Designing a nanobody against a Marinilabiliales ryanodine receptor

This site on the ryanodine receptor Ryr from Marinilabiliales mixes charged side chains with prolines and aromatic rings. A binder must cover nonpolar surface without stranding charges away from water or a partner.

Target sequence: MNEKLDTKLIELIAEKIHEKWMQKRIEEGWTFGPERNDTKKQNPCLIPYRDLPDSEKEYDRASARETLDALHELGFQVIKRSDKHSKL

Starting nanobody: QVQLQESGGGLVQAGGSLRLSCAASGQTSNIFLMGWFRQAPGKEREFVALITMRGGSTYYADSVQGRFTISRDNAETTVYLQMNSLKPEDTAVYYCAAIVPVPGLHRDFDDYWGQGTQVTVSS

The two are predicted to dock like this:
Amino acid sequence: MNEKLDTKLIELIAEKIHEKWMQKRIEEGWTFGPERNDTKKQNPCLIPYRDLPDSEKEYDRASARETLDALHELGFQVIKRSDKHSKL
Amino acid sequence: QVQLQESGGGLVQAGGSLRLSCAASGQTSNIFLMGWFRQAPGKEREFVALITMRGGSTYYADSVQGRFTISRDNAETTVYLQMNSLKPEDTAVYYCAAIVPVPGLHRDFDDYWGQGTQVTVSS
Repeated sequence: MNEKLDTKLIELIAEKIHEKWMQKRIEEGWTFGPERNDTKKQNPCLIPYRDLPDSEKEYDRASARETLDALHELGFQVIKRSDKHSKL
Repeated sequence: QVQLQESGGGLVQAGGSLRLSCAASGQTSNIFLMGWFRQAPGKEREFVALITMRGGSTYYADSVQGRFTISRDNAETTVYLQMNSLKPEDTAVYYCAAIVPVPGLHRDFDDYWGQGTQVTVSS
């Protein structure tokens, strides 16, 4: 159970990492292009996460894992909210 | 290492249709994008159409949008270009291309090319 939840969490975070990278690139004037061209500000990875090759998704997954590991080393833990314990 | 084999080029009257095929072989499991570029005599090679191998999303040059359709065979690493409403200005050598991630380099790619197939559209 926890291993499946961790896998889902890693995938969700990896997608967010990619989305934020795209947002920053788009704000800087980058667009999708069939070939990487830094002079024209074009990159073929400016597409939705689901369309990326697995090798590219793995970079984002690795970043997600390292972030979670760092939180653990700093004395934090990540818990999925499954119940309402408080109100307000 | 990826090898690409185009087929389907030829001579066609303006307003006609052609269907190009490109079969990829070799190390095809890591292909990110496949598609088509073209080069007319005395001009630079230009982008025509691409498809993502994972999600099947398609991208087209403005000059062919609505007339050309790229697709792929899910069972094999083969892409097709359906070219409708052909015009004399579509006359070119059409090259299949495959875009592959460079191992160990984030967001960096190698490209592989076929030998090209001639499309001639007569007026």

All structures and binding effects described here are computed, not measured. Residues are numbered sequentially along each chain, not by an antibody scheme, and CDR1, CDR2 and CDR3 are the binder's variable loops.

Q: The starting design has no reliably modelled binding position, so its contacts are unknown. What does G104M in CDR3 do?

A: Predicted binding is weaker. This mutant cannot be placed reliably either, so no contact explains the result, and Gly104 stays.

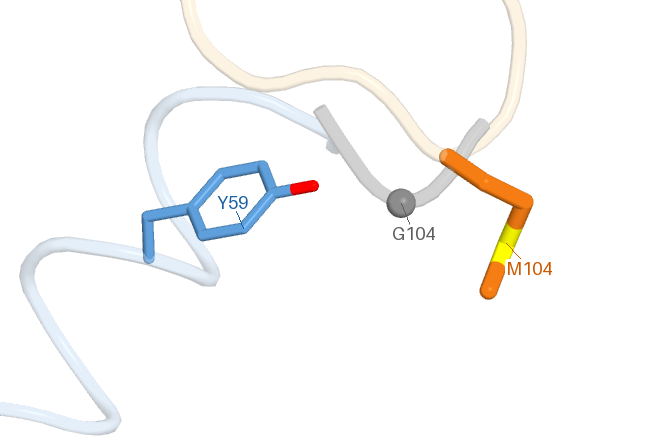
G104M near target Tyr59, with the old side chain gray, the new one orange and the target blue. Each close-up shows one of several predicted models, with close polar atoms joined by dashes; a bond that most other predictions lack is treated as absent in the text.

Q: Binder Phe32 in CDR1 also has no assignable contacts in the starting design. How does F32I fare?

A: It is computed to be unfavorable. The binding position remains uncertain, leaving the cause open, and phenylalanine stays.

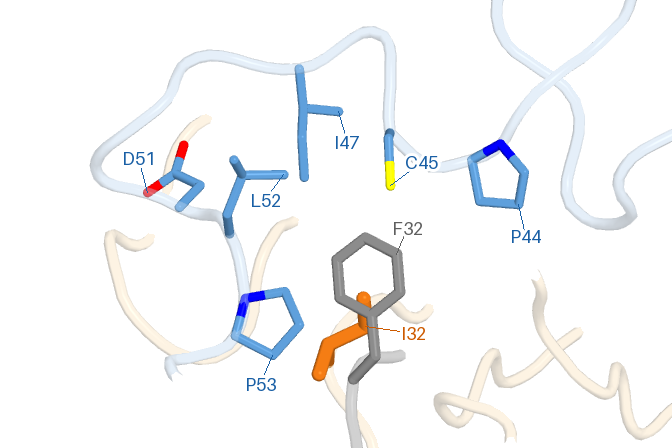
F32I with target Pro44, Ile47 and Pro53.

Q: L33S+G55T+D108F alters CDR1, CDR2 and CDR3 of the starting design. What follows?

A: The mutant is predicted to bind more tightly and becomes the best design so far. It now has a defined position: binder Thr55 hydrogen-bonds to target Asp51, binder Phe108 lies against target Arg36, and binder Ser33 makes no consistent contact. No single substitution can be given the credit.

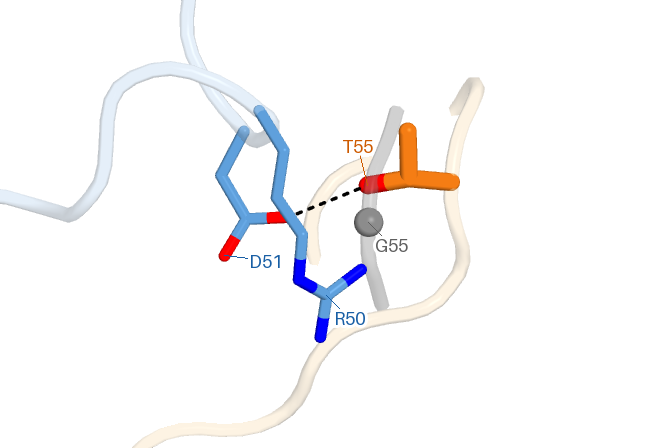
G55T with target Arg50 and Asp51.

Q: His106 in CDR3 hydrogen-bonds to target Glu56 and meets target Tyr59 through packing and a backbone hydrogen bond. What does H106R do?

A: It is predicted to strengthen binding and is kept. Arginine still rests on target Tyr59 and forms a salt bridge with target Asp60. That charge pairing may outweigh the contacts lost between binder Tyr59, Ile99 and Leu105 and target Pro48, Pro34 and Tyr59, respectively.

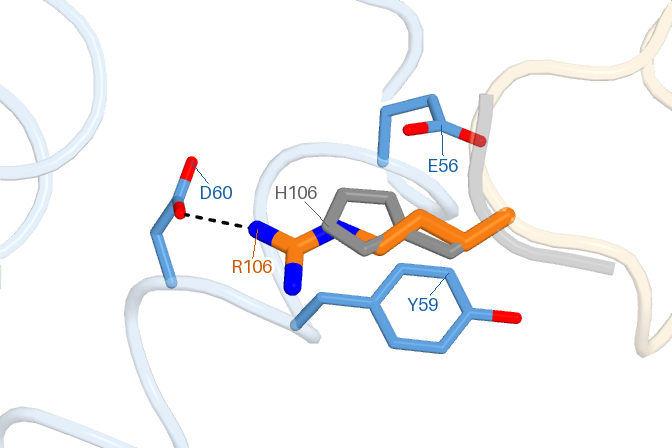
H106R with target Glu56, Tyr59 and Asp60.

Q: In the best design so far, binder Phe32 sits against target Ile47 and Pro53. What is the effect of F32Q?

A: Predicted binding is much weaker, so phenylalanine stays. The mutant has no dependable binding position, probably because a slim, polar side chain is a poor substitute for a ring on this nonpolar patch.

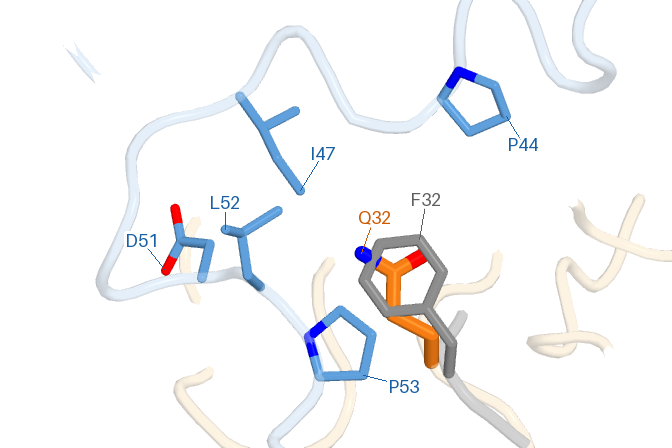
F32Q with target Ile47, Leu52 and Pro53.

Q: Phe109 in CDR3 contacts target Pro44, Cys45 and Pro53. How does F109A compare?

A: It is computed to be highly unfavorable and is dropped. The complex is no longer modelled with confidence. Alanine's methyl group presumably leaves empty much of the space the ring fills.

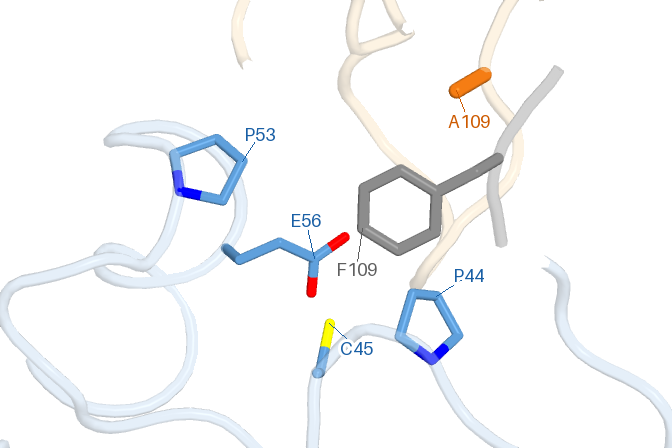
F109A with target Pro44, Cys45 and Pro53.

Q: Asp111 in CDR3 lies against target Glu35, which is also negatively charged. What comes of D111I?

A: It is expected to help and is carried forward. Isoleucine keeps the packing against Glu35, and removing the repulsion is the likely benefit. Binder Ile99 also regains target Pro34, although binder Glu44 loses its salt bridge to target Lys40.

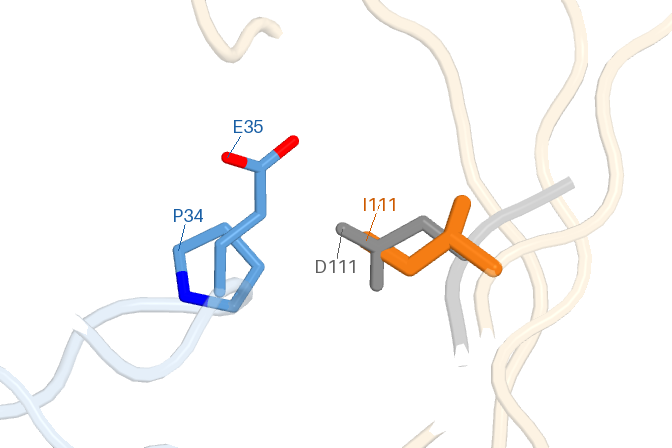
D111I with target Pro34 and Glu35.

Q: Binder Arg106 now forms salt bridges with target Glu56 and Asp60 and touches target Tyr59. What does the reversal R106H do?

A: Predicted binding is about the same, and arginine stays. Histidine hydrogen-bonds to target Glu56 and touches target Tyr59, while binder Glu44, Phe47 and Leu105 gain contacts with target Lys40, Phe32 and Tyr59, respectively. These may offset the lost salt bridges, so arginine's earlier advantage seems to depend on context.

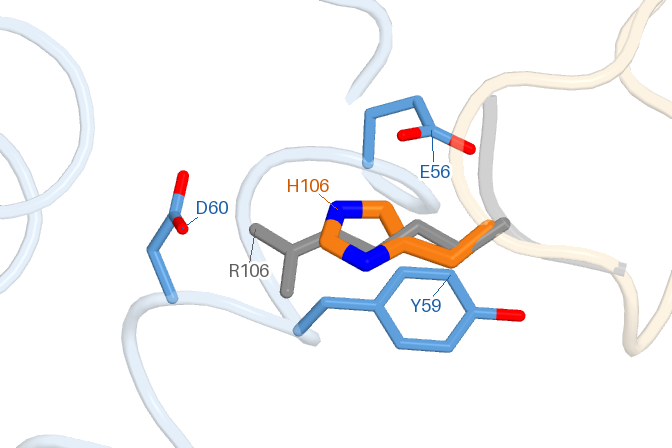
R106H with target Glu56, Tyr59 and Asp60.

Q: What happens when F109Q replaces the binder ring that lies on target Pro44, Cys45 and Pro53?

A: The mutant is predicted to bind far more weakly and is set aside. Glutamine reaches only Pro44. Binder Thr55 also loses its packing against target Asp51, and binder Arg107 its backbone hydrogen bond to target Arg36. Together with the alanine result, this suggests a need for broad nonpolar surface.

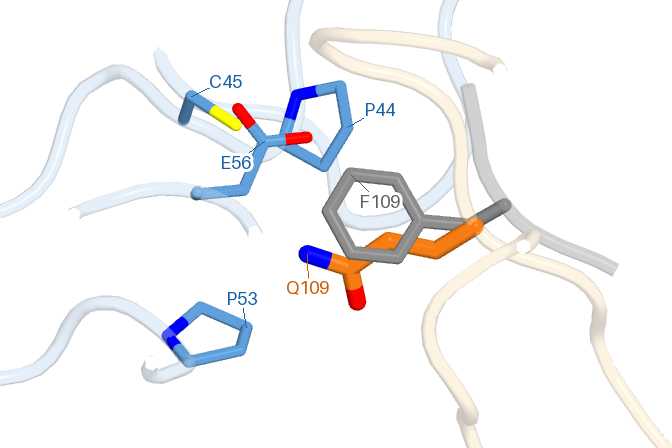
F109Q with target Pro44, Cys45 and Pro53.

Q: F32L exchanges the binder ring on target Ile47 and Pro53 for a branched nonpolar chain. What is the result?

A: It is expected to hurt greatly and is not kept. No reliable binding position emerges. Nonpolar character alone appears insufficient, and the ring's size or flatness may matter.

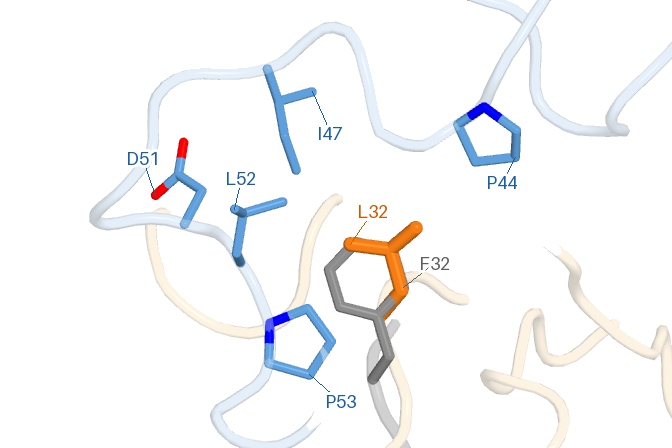
F32L with target Ile47, Leu52 and Pro53.

Q: Arg54 in CDR2 hydrogen-bonds to the backbone of target Arg50 and Leu52, close to the positive target Lys57. How does R54E fare?

A: Predicted binding is essentially unchanged, so arginine remains. Glutamate makes no lasting target contact, while binder Glu44 and Phe47 pick up target Lys40 and Phe32. These gains and relief from repulsion may balance the lost hydrogen bonds.

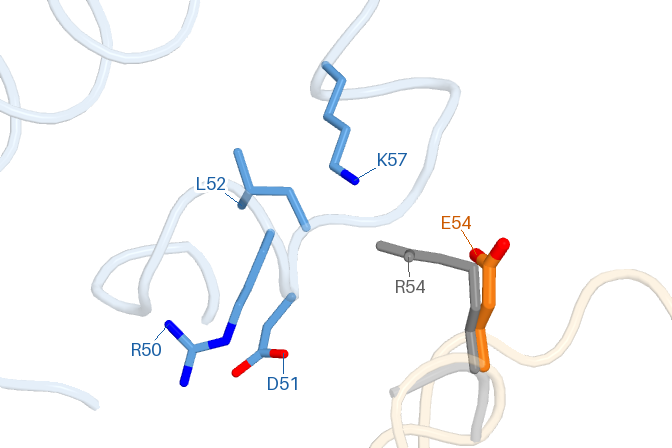
R54E with target Arg50, Leu52 and Lys57.

Q: Val102 in CDR3 has no consistent contact with the target. What does V102I do?

A: Predicted binding is stronger, making this the best design so far. Isoleucine has no steady target partner either. The salt bridge from binder Glu44 to target Lys40 returns, but contacts at the substituted position do not explain the gain.

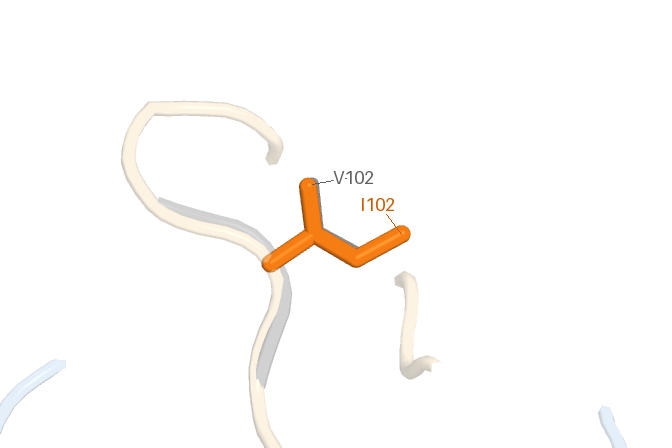
V102I, with no target residue close enough to be drawn.

Q: Arg107 in CDR3 lies along target Trp21 and Cys45 and makes backbone hydrogen bonds with target Arg36 and Glu56. What follows from R107Y?

A: It is predicted to weaken binding sharply and is discarded. The binding position becomes uncertain. A rigid ring may not fit where arginine's long, flexible chain does.

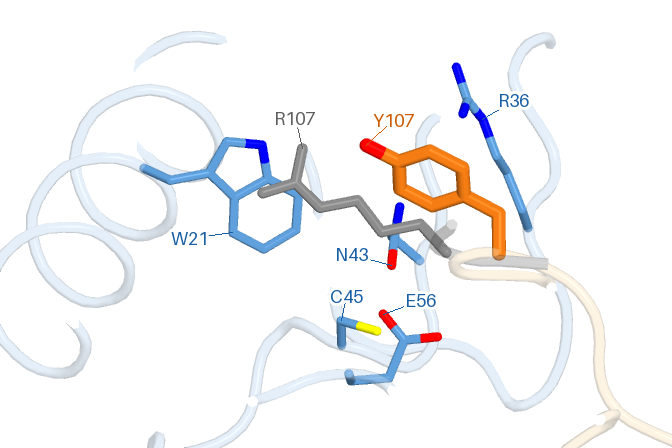
R107Y with target Trp21, Arg36, Cys45 and Glu56.

Q: Ser57 in CDR2 hydrogen-bonds to target Asp51. How does S57N compare?

A: The mutant is predicted to bind more weakly, so serine stays. Asparagine keeps the hydrogen bond and adds packing against Asp51, but binder Thr55 loses its own packing there, and binder Leu50 leaves target Pro34. The larger side chain may displace its neighbors.

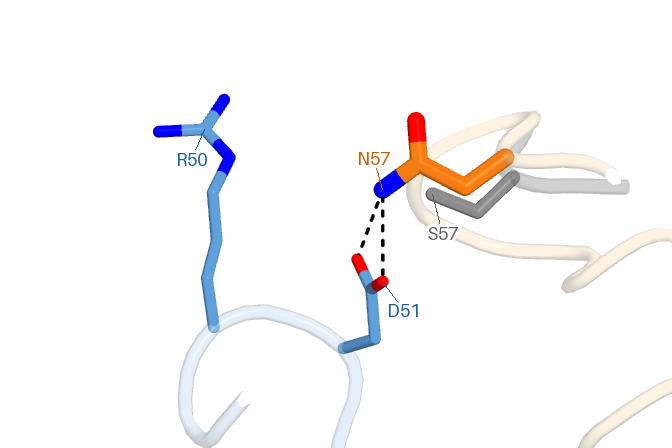
S57N with target Arg50 and Asp51.

Q: F32R puts a long, positive side chain where binder Phe32 touches target Ile47 and Pro53. What is its effect?

A: Predicted binding is far weaker, and phenylalanine stays. The mutant cannot be placed with confidence. A charge probably suits this nonpolar patch poorly, and the results for isoleucine, leucine and glutamine suggest that losing the ring is itself costly.

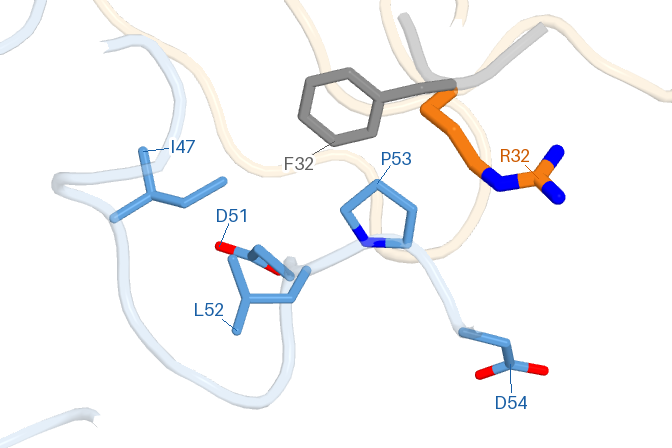
F32R with target Ile47, Asp51, Pro53 and Asp54.

Q: In CDR3, Ile99, Phe108 and Ile111 rest on target Pro34, Arg36 and Glu35, respectively. What does I99P+F108L+I111L do?

A: The combination is computed to be unfavorable and is not adopted. Binder Pro99 and Leu108 only graze their partners, while Leu111 keeps its packing. Binder Leu50 and Thr52 gain contacts, but binder Glu44, Arg54 and Tyr59 lose polar links to target Lys40, Leu52 and Asp51, respectively. Looser packing is a plausible cause, though no substitution can be singled out.

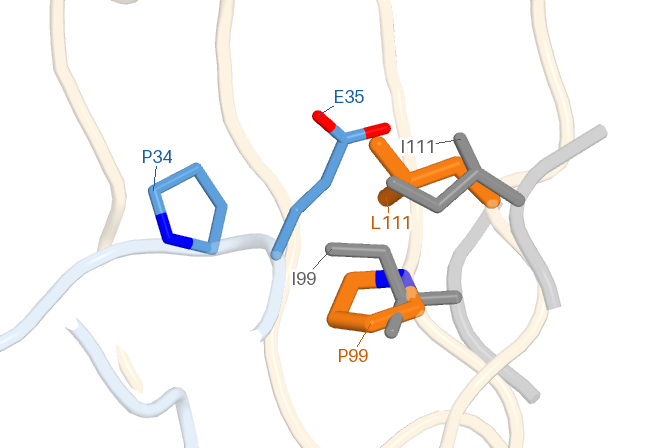
I99P and I111L with target Pro34 and Glu35.

The best design overall carries L33S+G55T+V102I+H106R+D108F+D111I. It is predicted to bind far more tightly than the starting nanobody, with moderate confidence in the modelled interface.

Final nanobody: QVQLQESGGGLVQAGGSLRLSCAASGQTSNIFSMGWFRQAPGKEREFVALITMRTGSTYYADSVQGRFTISRDNAETTVYLQMNSLKPEDTAVYYCAAIVPIPGLRRFFDIYWGQGTQVTVSS

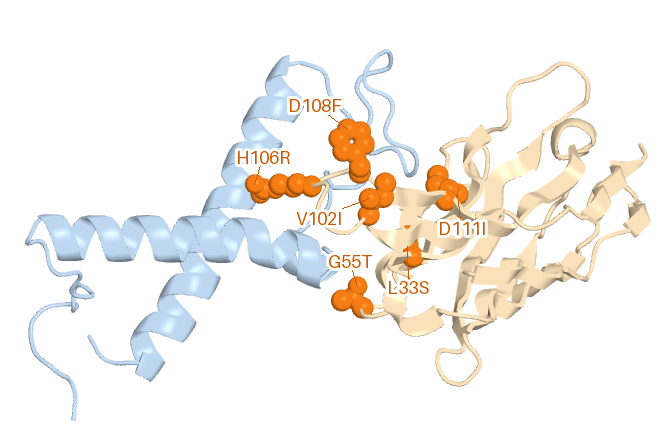
The whole final complex, with the target pale blue, the binder pale orange and side chains that differ from the start as orange spheres.

Against this target, the predictions most strongly favor keeping three binder residues: aromatic Phe32 on target Ile47 and Pro53, aromatic Phe109 on target Pro44, Cys45 and Pro53, and the long Arg107 along target Trp21 and Cys45. Around them, they favor an uncharged, nonpolar residue at binder position 111 beside target Glu35, and isoleucine at 102 for reasons the contacts leave unclear. Small hydroxyl side chains at 55 and 57 appear to suit target Asp51, and a ring at 108 to suit target Arg36, although positions 55 and 108 are never changed alone. Position 106 accepts arginine or histidine, depending on context, and 54 tolerates a charge reversal. The predictions disfavor aliphatic or polar replacements for the rings at 32 and 109, tyrosine at 107, the larger asparagine at 57, and a negative charge at 111.